# Reshaping an antibody interface with a PCP reductase family protein

A helix-borne phenylalanine, ringed by antibody side chains, is the landmark of this site on a PCP reductase family protein from an Omnitrophica bacterium. The binder is an antibody Fv. All structures and outcomes here come from computation, not experiment.

Target sequence: MTDSPKVNADFPWDSDAAAKFQEMLRRMPVFARPMAERPVARKAEQLAVAGGQSAVSVRYLIDAFFEVTPFGFHGPMMTDMEAVGLDYRSFGHPRDYTRG

Starting antibody: VH: QVQLVQSGAEVKKPGSSVKVSCKASGGNFREQPFSWVRQAPGQGLEWMGGIIPILDITNYAQKFQGRVTITADESTSTAYMELSSLRSEDTAVYYCARLKFVGGFSLIFAVWGQGTMVTVSS VL: QSVLTQPPSVSGAPGQRVTISCTGGNSNIGADNPVHWYQQLPGAAPKLLIYGNSKRASGVPDRFSGSQSGTSASLAITGLQADDEADYYCQSDPTDPDDDFFGGGTQLTVL

Here is the predicted structure of the unmutated complex.
């Protein structure tokens, strides 16, 4: 079995990060949620572990969204991030409609 | 300009399968979410499922789970829908549609194929 | 399977105004879940008419308009024409995996 890396199902999340992740998912139609629900959560946990952290903070949630989401969907993603208060610019992600 | 051209009408026996194709021209096929929607005679639109090709992510309406398979072939810019264990109530026009995100991740069915009539009869 | 409720039919005379309602629950229609509208002419595929509650798709005349209030959305057609005779569907993003994208549809007859 060479599936995706196994993440700890009980790995902690900061309450703010968990709440904002749920707000992002709620804004996605059920059809599109598989794009984010499992892949973003796994990546966020992996990034937090790699950073020596004991929980997922907003930083790692944001970084995970940018890493997992196809570039062509970054516009819609950033629009929803602004709506739920995920301040991606403060973590080094500029908004740029000309990125290819 | 995106255009969607579907395969031709089919007549099928109960218990068999049908595979409908949807060839896209224009746009970035890999990043285009696609859905399949059917319409039985005199009835409304019924969403069956969809795919996001760049992620190879599929999602199916619960009613069709286990009978429907949706795939995409980037090399030919073609999406496919296969429906198995056909019954007479599966007689319908089957549409493919290109979806687009608007206002964040809200989805619209931006472009529709011409439809493919599938008739299931003995 | 549809949580979006539309009247099965509406009618109007040429030149009149008609409205088509689309009613859902809080999570199906609201500030965070905009409503989109499609026109399906007889024998044709559906086409996008209104998106984001009130924005017209390219080429749609301004006598078509959309609005949303509370858990309801409305499509209004003014200056009704014979060529408006069609089925109209509202659509939102389902929040439950058992729910469809589309309302049940409304048949518009021009008398």
């Amino acid at each position: 079995m060479t599936d995706s890396p196994k993440v700890n199902a009980d790995f902690p999340w900061d309450s703010d990060a968990a709440a904002k992740f749920q707000e992002m998912l709620r804004r996605m139609p059920v059809f599109a949620r598989p794009m984010a629900e499992r892949p973003v959560a796994r990546k966020a946990e992996q990034l937090a572990v790699a950073g020596g952290q004991s929980a997922v903070s907003v930083r790692y949630l944001i970084d995970a969204f940018f890493e997992v989401t196809p570039f062509g969907f970054h516009g819609p993603m950033m629009t929803d991030m602004e709506a739920v208060g995920l301040d991606y610019r403060s973590f080094g992600h500029p908004r740029d409609y000309t990125r290819g | 300009q995106v255009q969607l051209v579907q395969s031709g009408a089919e007549v099928k026996k109960p218990g068999s399968s049908v595979k409908v194709s949807c060839k896209a021209s224009g746009g970035n096929f890999r990043e285009q979410p696609f859905s399949w929607v059917r319409q039985a005679p005199g009835q409304g639109l019924e969403w069956m499922g969809g795919i996001i090709p760049i992620l190879d992510i599929t999602n199916y309406a619960q009613k069709f789970q286990g009978r429907v398979t949706i795939t995409a072939d980037e090399s030919t810019s073609t999406a496919y829908m296969e429906l198995s264990s056909l019954r007479s109530e599966d007689t319908a026009v089957y549409y493919c549609a290109r979806l687009k995100f608007v206002g964040g991740f809200s989805l619209i069915f931006a472009v529709w194929g011409q439809g493919t009539m599938v008739t299931v009869s003995s | 399977q549809s949580v979006l409720t539309q009247p099965p039919s509406v009618s109007g005379a040429p030149g009149q105004r008609v409205t088509i309602s689309c009613t859902g629950g809080n999570s199906n229609i609201g500030a965070d879940n905009p409503v989109h509208w499609y026109q399906q002419l007889p024998g044709a595929a559906p086409k996008l008419l209104i998106y984001g509650n009130s924005k017209r798709a390219s080429g749609v005349p301004d006598r078509f308009s959309g609005s949303q209030s509370g858990t309801s959305a409305s499509l209004a057609i003014t200056g009704l024409q014979a060529d408006d005779e069609a089925d109209y569907y509202c659509q939102s993003d389902p929040t439950d995996p058992d729910d469809d994208f589309f309302g049940g549809g409304t048949q518009l007859t021009v008398l």

Binder residues are marked HC (heavy chain) or LC (light chain) and numbered sequentially along each chain, not by an antibody scheme. Each mutant is compared with the baseline, the best design so far.

## 1. HC G103N

HC G103, in CDR-H3, only grazes target T79 and D80. Predicted binding for the asparagine mutant is on a par with the baseline, which stays. The new residue brushes the same pair, apparently adding little.

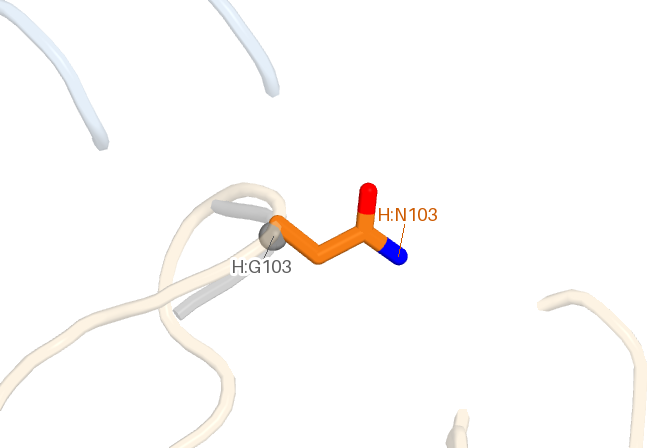
HC G103N, with no target residue near enough to draw; close-ups show old side chains in gray, new ones in orange and target residues in blue. The close-ups each come from a single predicted structure, whose polar contacts are dashed; some don't hold up in repeat predictions, and the text doesn't count them.

## 2. HC G50W

HC G50, in CDR-H2, lightly touches target F31. With tryptophan here, the antibody is expected to bind far less readily. No reliable pose emerges, perhaps because the bulky indole takes space that F31 needs.

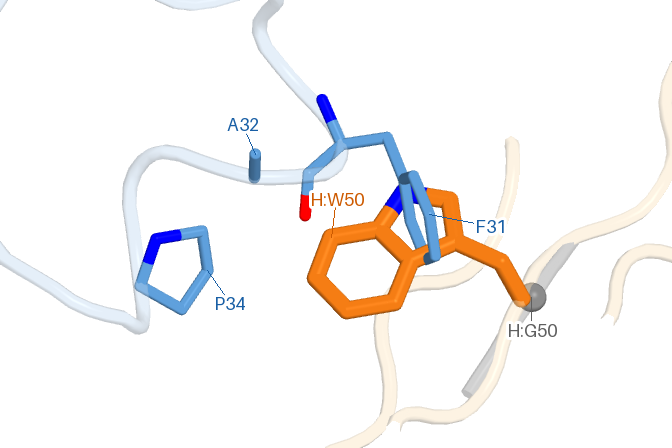
HC G50W overlaid on the baseline pose, beside target F31, A32 and P34.

## 3. HC G104L

HC G104, in CDR-H3, skims target P76, T79 and D80. The computed verdict on leucine is strongly unfavorable. The binding mode becomes uncertain; the loop may need glycine's small size or backbone freedom beside this helix.

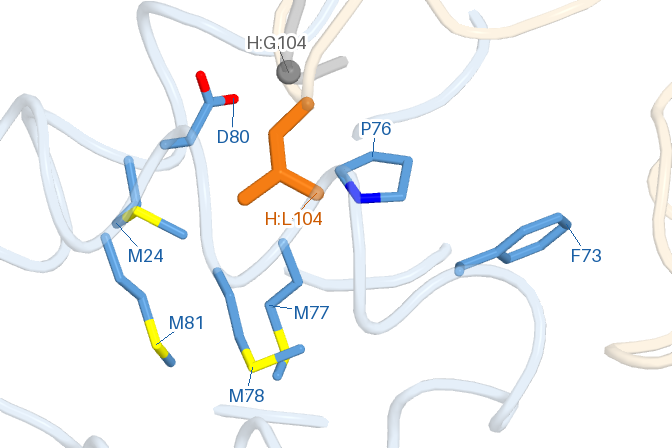
HC G104L overlaid on the baseline pose, near target P76, M77 and D80.

## 4. HC G50Y/I52L/F105V

HC G50 grazes target F31, and HC I52 rests against F31 and F73. HC F105 contacts target M28, M35, P76, M77 and D80, with a backbone hydrogen bond to the last.

The model says this combination greatly weakens the interface, leaving no dependable pose. Crowding at HC 50 and lost nonpolar surface at HC 105 are both plausible, but cannot be separated.

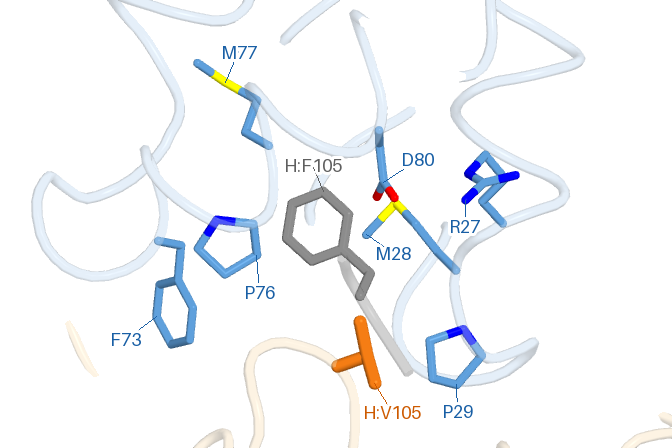
HC F105V among target M28, P76, M77 and D80.

## 5. HC L107P

HC L107, in CDR-H3, lies against target P29 and F31. Modelled binding with proline roughly matches the baseline, so the replacement is not kept. Proline holds P29 but lets go of F31, while HC F105 picks up target F73, possibly compensating.

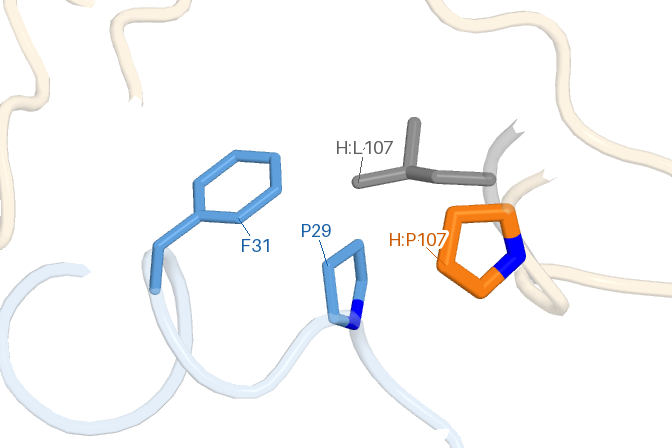
HC L107P with target P29 and F31.

## 6. HC G103S

Serine now replaces the glycine that brushes target T79 and D80. The antibody is predicted to bind much less readily and has no trustworthy pose. Since the larger asparagine is tolerated, size is an unlikely cause, and the contacts offer no explanation.

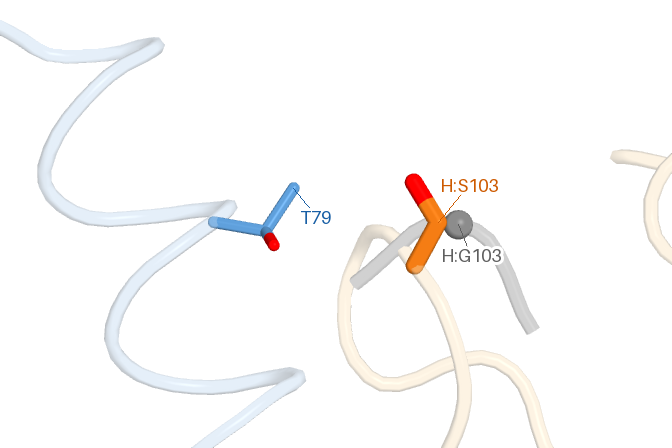
HC G103S near target T79.

## 7. HC I57S/N59K/L107I

In CDR-H2, HC I57 covers target P34 and M35, and HC N59 meets F31. HC L107 touches target P29 and F31. The predicted effect on binding is very unfavorable, and the complex cannot be placed with confidence. Serine may remove useful nonpolar surface, or lysine may bring charge too near target R33; neither is tested alone.

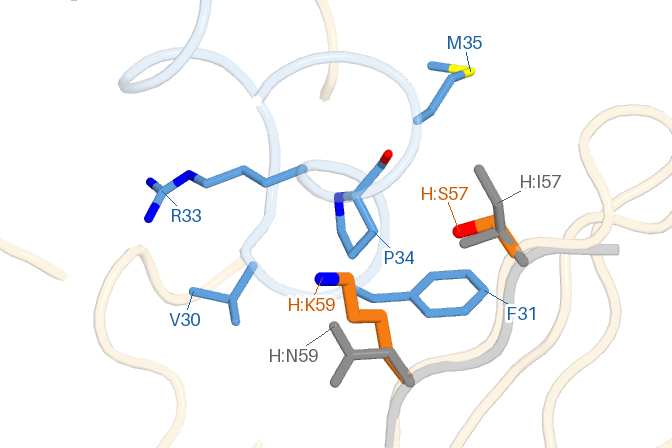
HC N59K and I57S overlaid on the baseline pose, with target F31, R33, P34 and M35.

## 8. HC G104S

Serine is a modest addition at the glycine skirting target P76, T79 and D80. In the model, it severely weakens the interface, and no convincing pose remains. A small polar residue fares like leucine, suggesting a need for glycine itself.

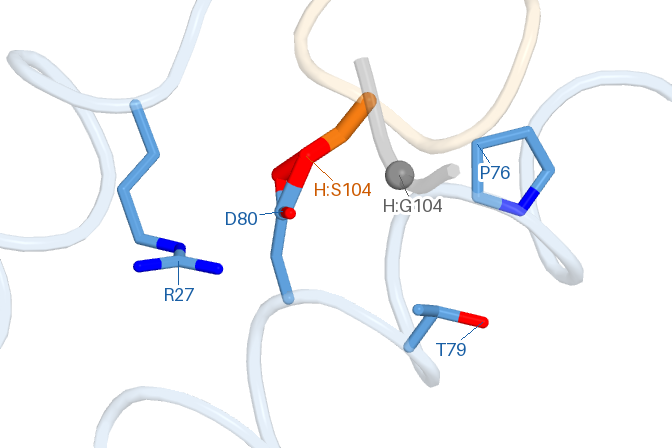
HC G104S beside target P76, T79 and D80.

## 9. HC E31S/P33I/L55D

In CDR-H1, HC E31 grazes target G72 and F73, while HC P33 sits against target F31 and F73. HC L55, in CDR-H2, touches target M35 and P70.

Computed binding falls far below the baseline, with no reliable pose. Aspartate against a nonpolar patch could be costly, though this mutant cannot single out a cause.

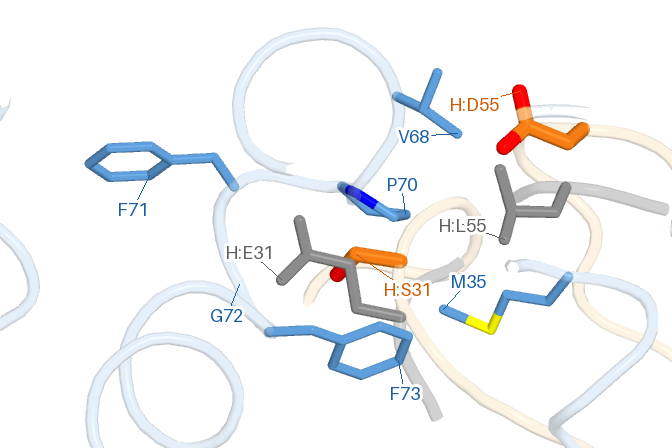
HC L55D and E31S with target M35, P70, G72 and F73.

## 10. HC F34I

HC F34, in CDR-H1, has only glancing contact with target F31. With isoleucine, the antibody is expected to bind about as before, and the baseline stands. The new residue makes no lasting target contact, so the original touch probably matters little.

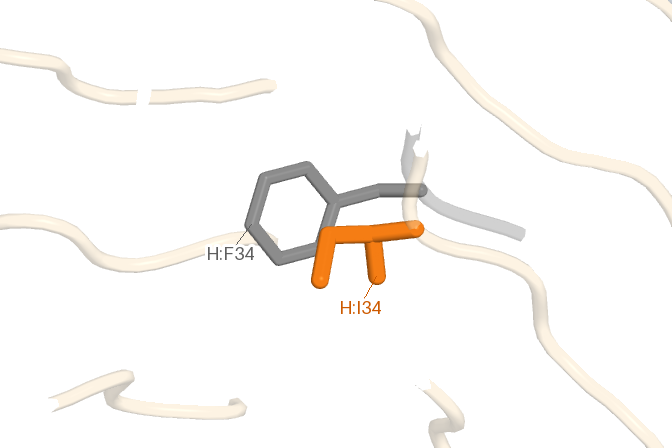
HC F34I, with no target residue close enough to show.

## 11. HC P33I

This replacement is now made alone, at the proline touching target F31 and F73. The modelled verdict is favorable, and the mutant becomes the baseline. Isoleucine meets the same rings, and its branched hydrocarbon may fit them more snugly. The loss in mutant 9 therefore probably involves the accompanying replacements.

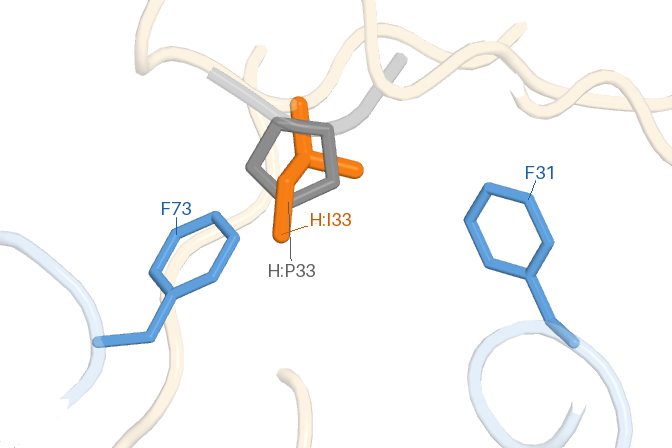
HC P33I against target F31 and F73.

## 12. HC S106R

HC S106, in CDR-H3, has no persistent target contact. The model says arginine strengthens the interface, so it is carried forward. It lies along target R27 and hydrogen-bonds to that residue's backbone. Its long reach likely provides a contact serine cannot make, despite the two positive charges.

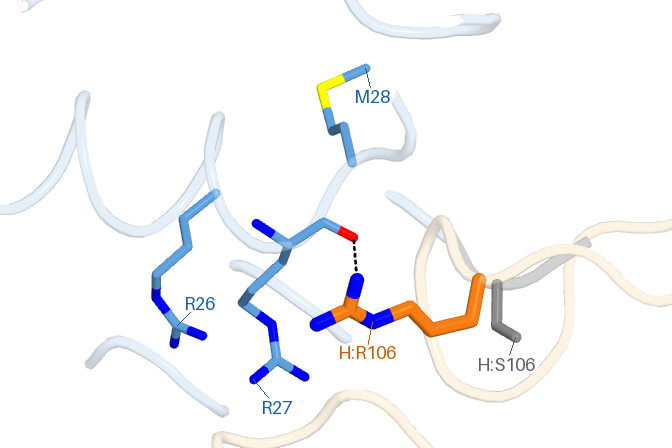
HC S106R beside target R26, R27 and M28.

## 13. HC P53V

HC P53 sits in CDR-H2 without steadily engaging the target. Predicted binding with valine is level with the baseline, which is retained. Valine makes no regular contact either, consistent with the neutral result.

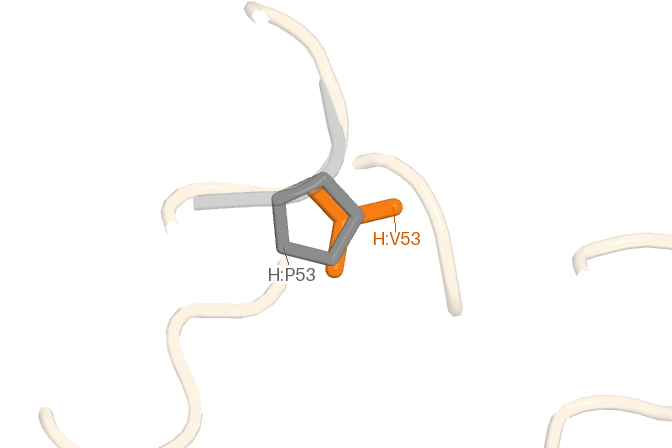
HC P53V, with no target residue within drawing range.

## 14. HC F105R

HC F105 nestles among target M28, M35, P76 and M77, and forms a backbone hydrogen bond with D80. With arginine, the antibody is computed to bind far less readily.

The pose shifts: HC R105 lies against target R27, bonding backbone to backbone, and approaches the like charge of R33. New contacts form elsewhere, but HC R106 loses its hydrogen bond and HC L99 leaves target F31. The methionine-rich pocket probably suits an aromatic ring much better than a charge.

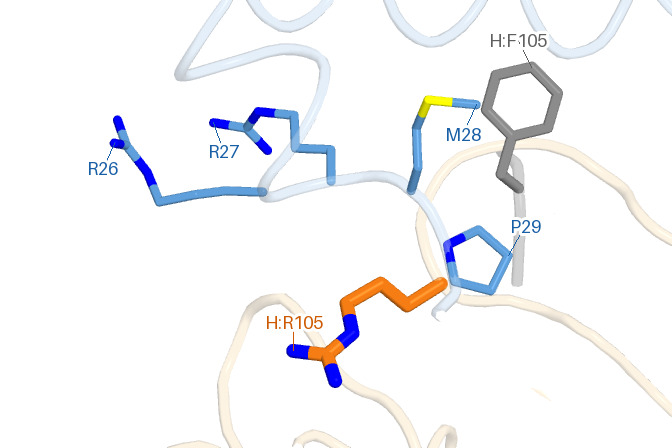
HC F105R near target R26, R27, M28 and P29, with the previous binder overlaid on the new pose.

## 15. HC I54W/N59Q and LC F101Y

HC I54, in CDR-H2, contacts target P70 and F73. HC N59 leans on target F31, which LC F101 in CDR-L3 just brushes. The predicted verdict is unfavorable.

Glutamine and tyrosine preserve their contacts, but tryptophan keeps only P70, and HC L107 loses F31. Poorer coverage of the target's rings may explain the decline, without implicating any one replacement.

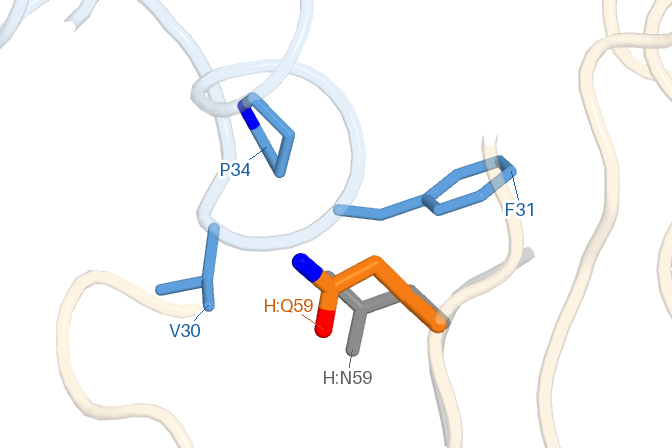
HC N59Q with target V30, F31 and P34.

## 16. HC F101Y

HC F101, in CDR-H3, fits against target A32, F73 and P76. The model says tyrosine weakens the interface sharply.

The ring trades target A32 for P29. HC I33, I57 and L99 also lose target F73, P34 and F31, respectively. The added hydroxyl probably fits poorly in these nonpolar surroundings and unsettles its neighbors.

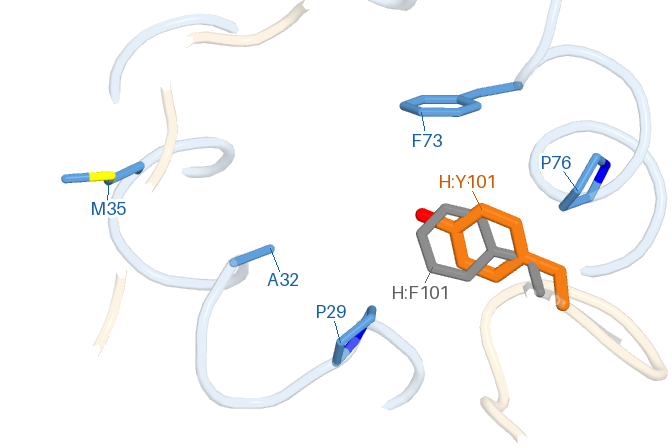
HC F101Y among target P29, A32, F73 and P76.

## 17. HC Q32L/G103N and LC D93N

HC Q32, in CDR-H1, makes no steady target contact. HC G103 now skims target R27, T79 and D80, while LC D93 in CDR-L3 rests on P29. Computed binding shows a gain over the baseline, and all three replacements are kept.

HC L32 remains out of contact, HC N103 brushes T79 and D80, and LC N93 still meets P29. Elsewhere, HC R106 gains a salt bridge to target D80, a plausible source of the gain. No single replacement earns the credit, and HC G103N alone was neutral on the starting design.

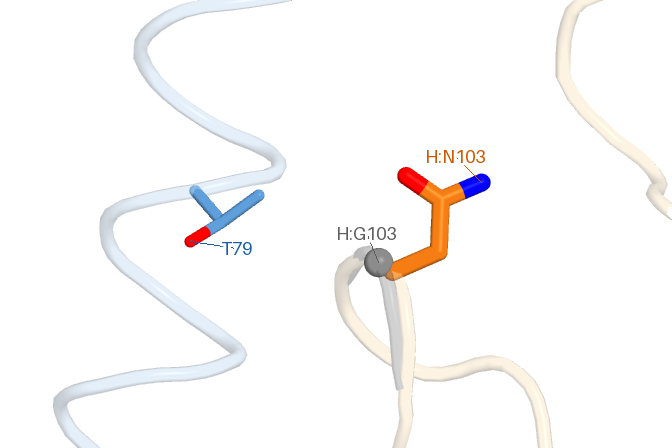
HC G103N near target T79.

## What this target wants

The best design carries HC Q32L/P33I/G103N/S106R and LC D93N. Its modelled interface is confident, and its predicted binding is far better than the starting antibody's.

Final antibody: VH: QVQLVQSGAEVKKPGSSVKVSCKASGGNFRELIFSWVRQAPGQGLEWMGGIIPILDITNYAQKFQGRVTITADESTSTAYMELSSLRSEDTAVYYCARLKFVNGFRLIFAVWGQGTMVTVSS VL: QSVLTQPPSVSGAPGQRVTISCTGGNSNIGADNPVHWYQQLPGAAPKLLIYGNSKRASGVPDRFSGSQSGTSASLAITGLQADDEADYYCQSNPTDPDDDFFGGGTQLTVL

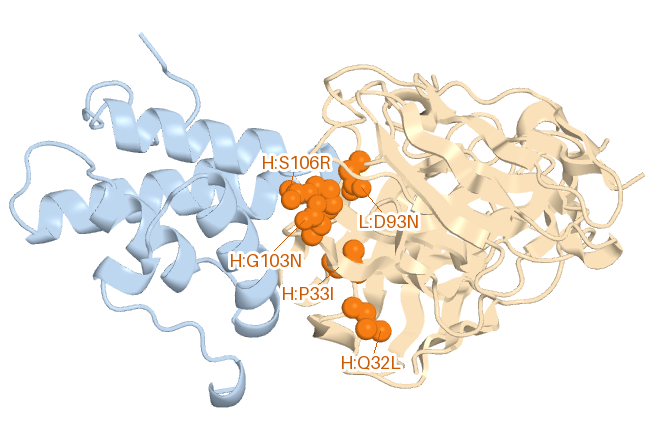
The final complex, with the target pale blue, the binder pale orange and the changed side chains as orange spheres.

The predictions favor a close, largely nonpolar fit around target F31 and F73. HC I33 and I52 touch both rings, while HC W47, N59 and L107 and LC F101 help enclose F31. Aliphatic HC I54, L55 and I57 extend the cover over target P34, M35 and P70. In CDR-H3, phenylalanine is preferred at HC 101, against target A32, F73 and P76, and at HC 105, among the methionines.

Polar contacts suit the rim. Arginine at HC 106 reaches the backbone of target R27 and the carboxylate of D80, and LC D32 forms a salt bridge with R27.

The predictions argue against bulk at HC 50, replacing glycine at HC 104, serine at HC 103, a hydroxyl on HC F101 and positive charge at HC 105.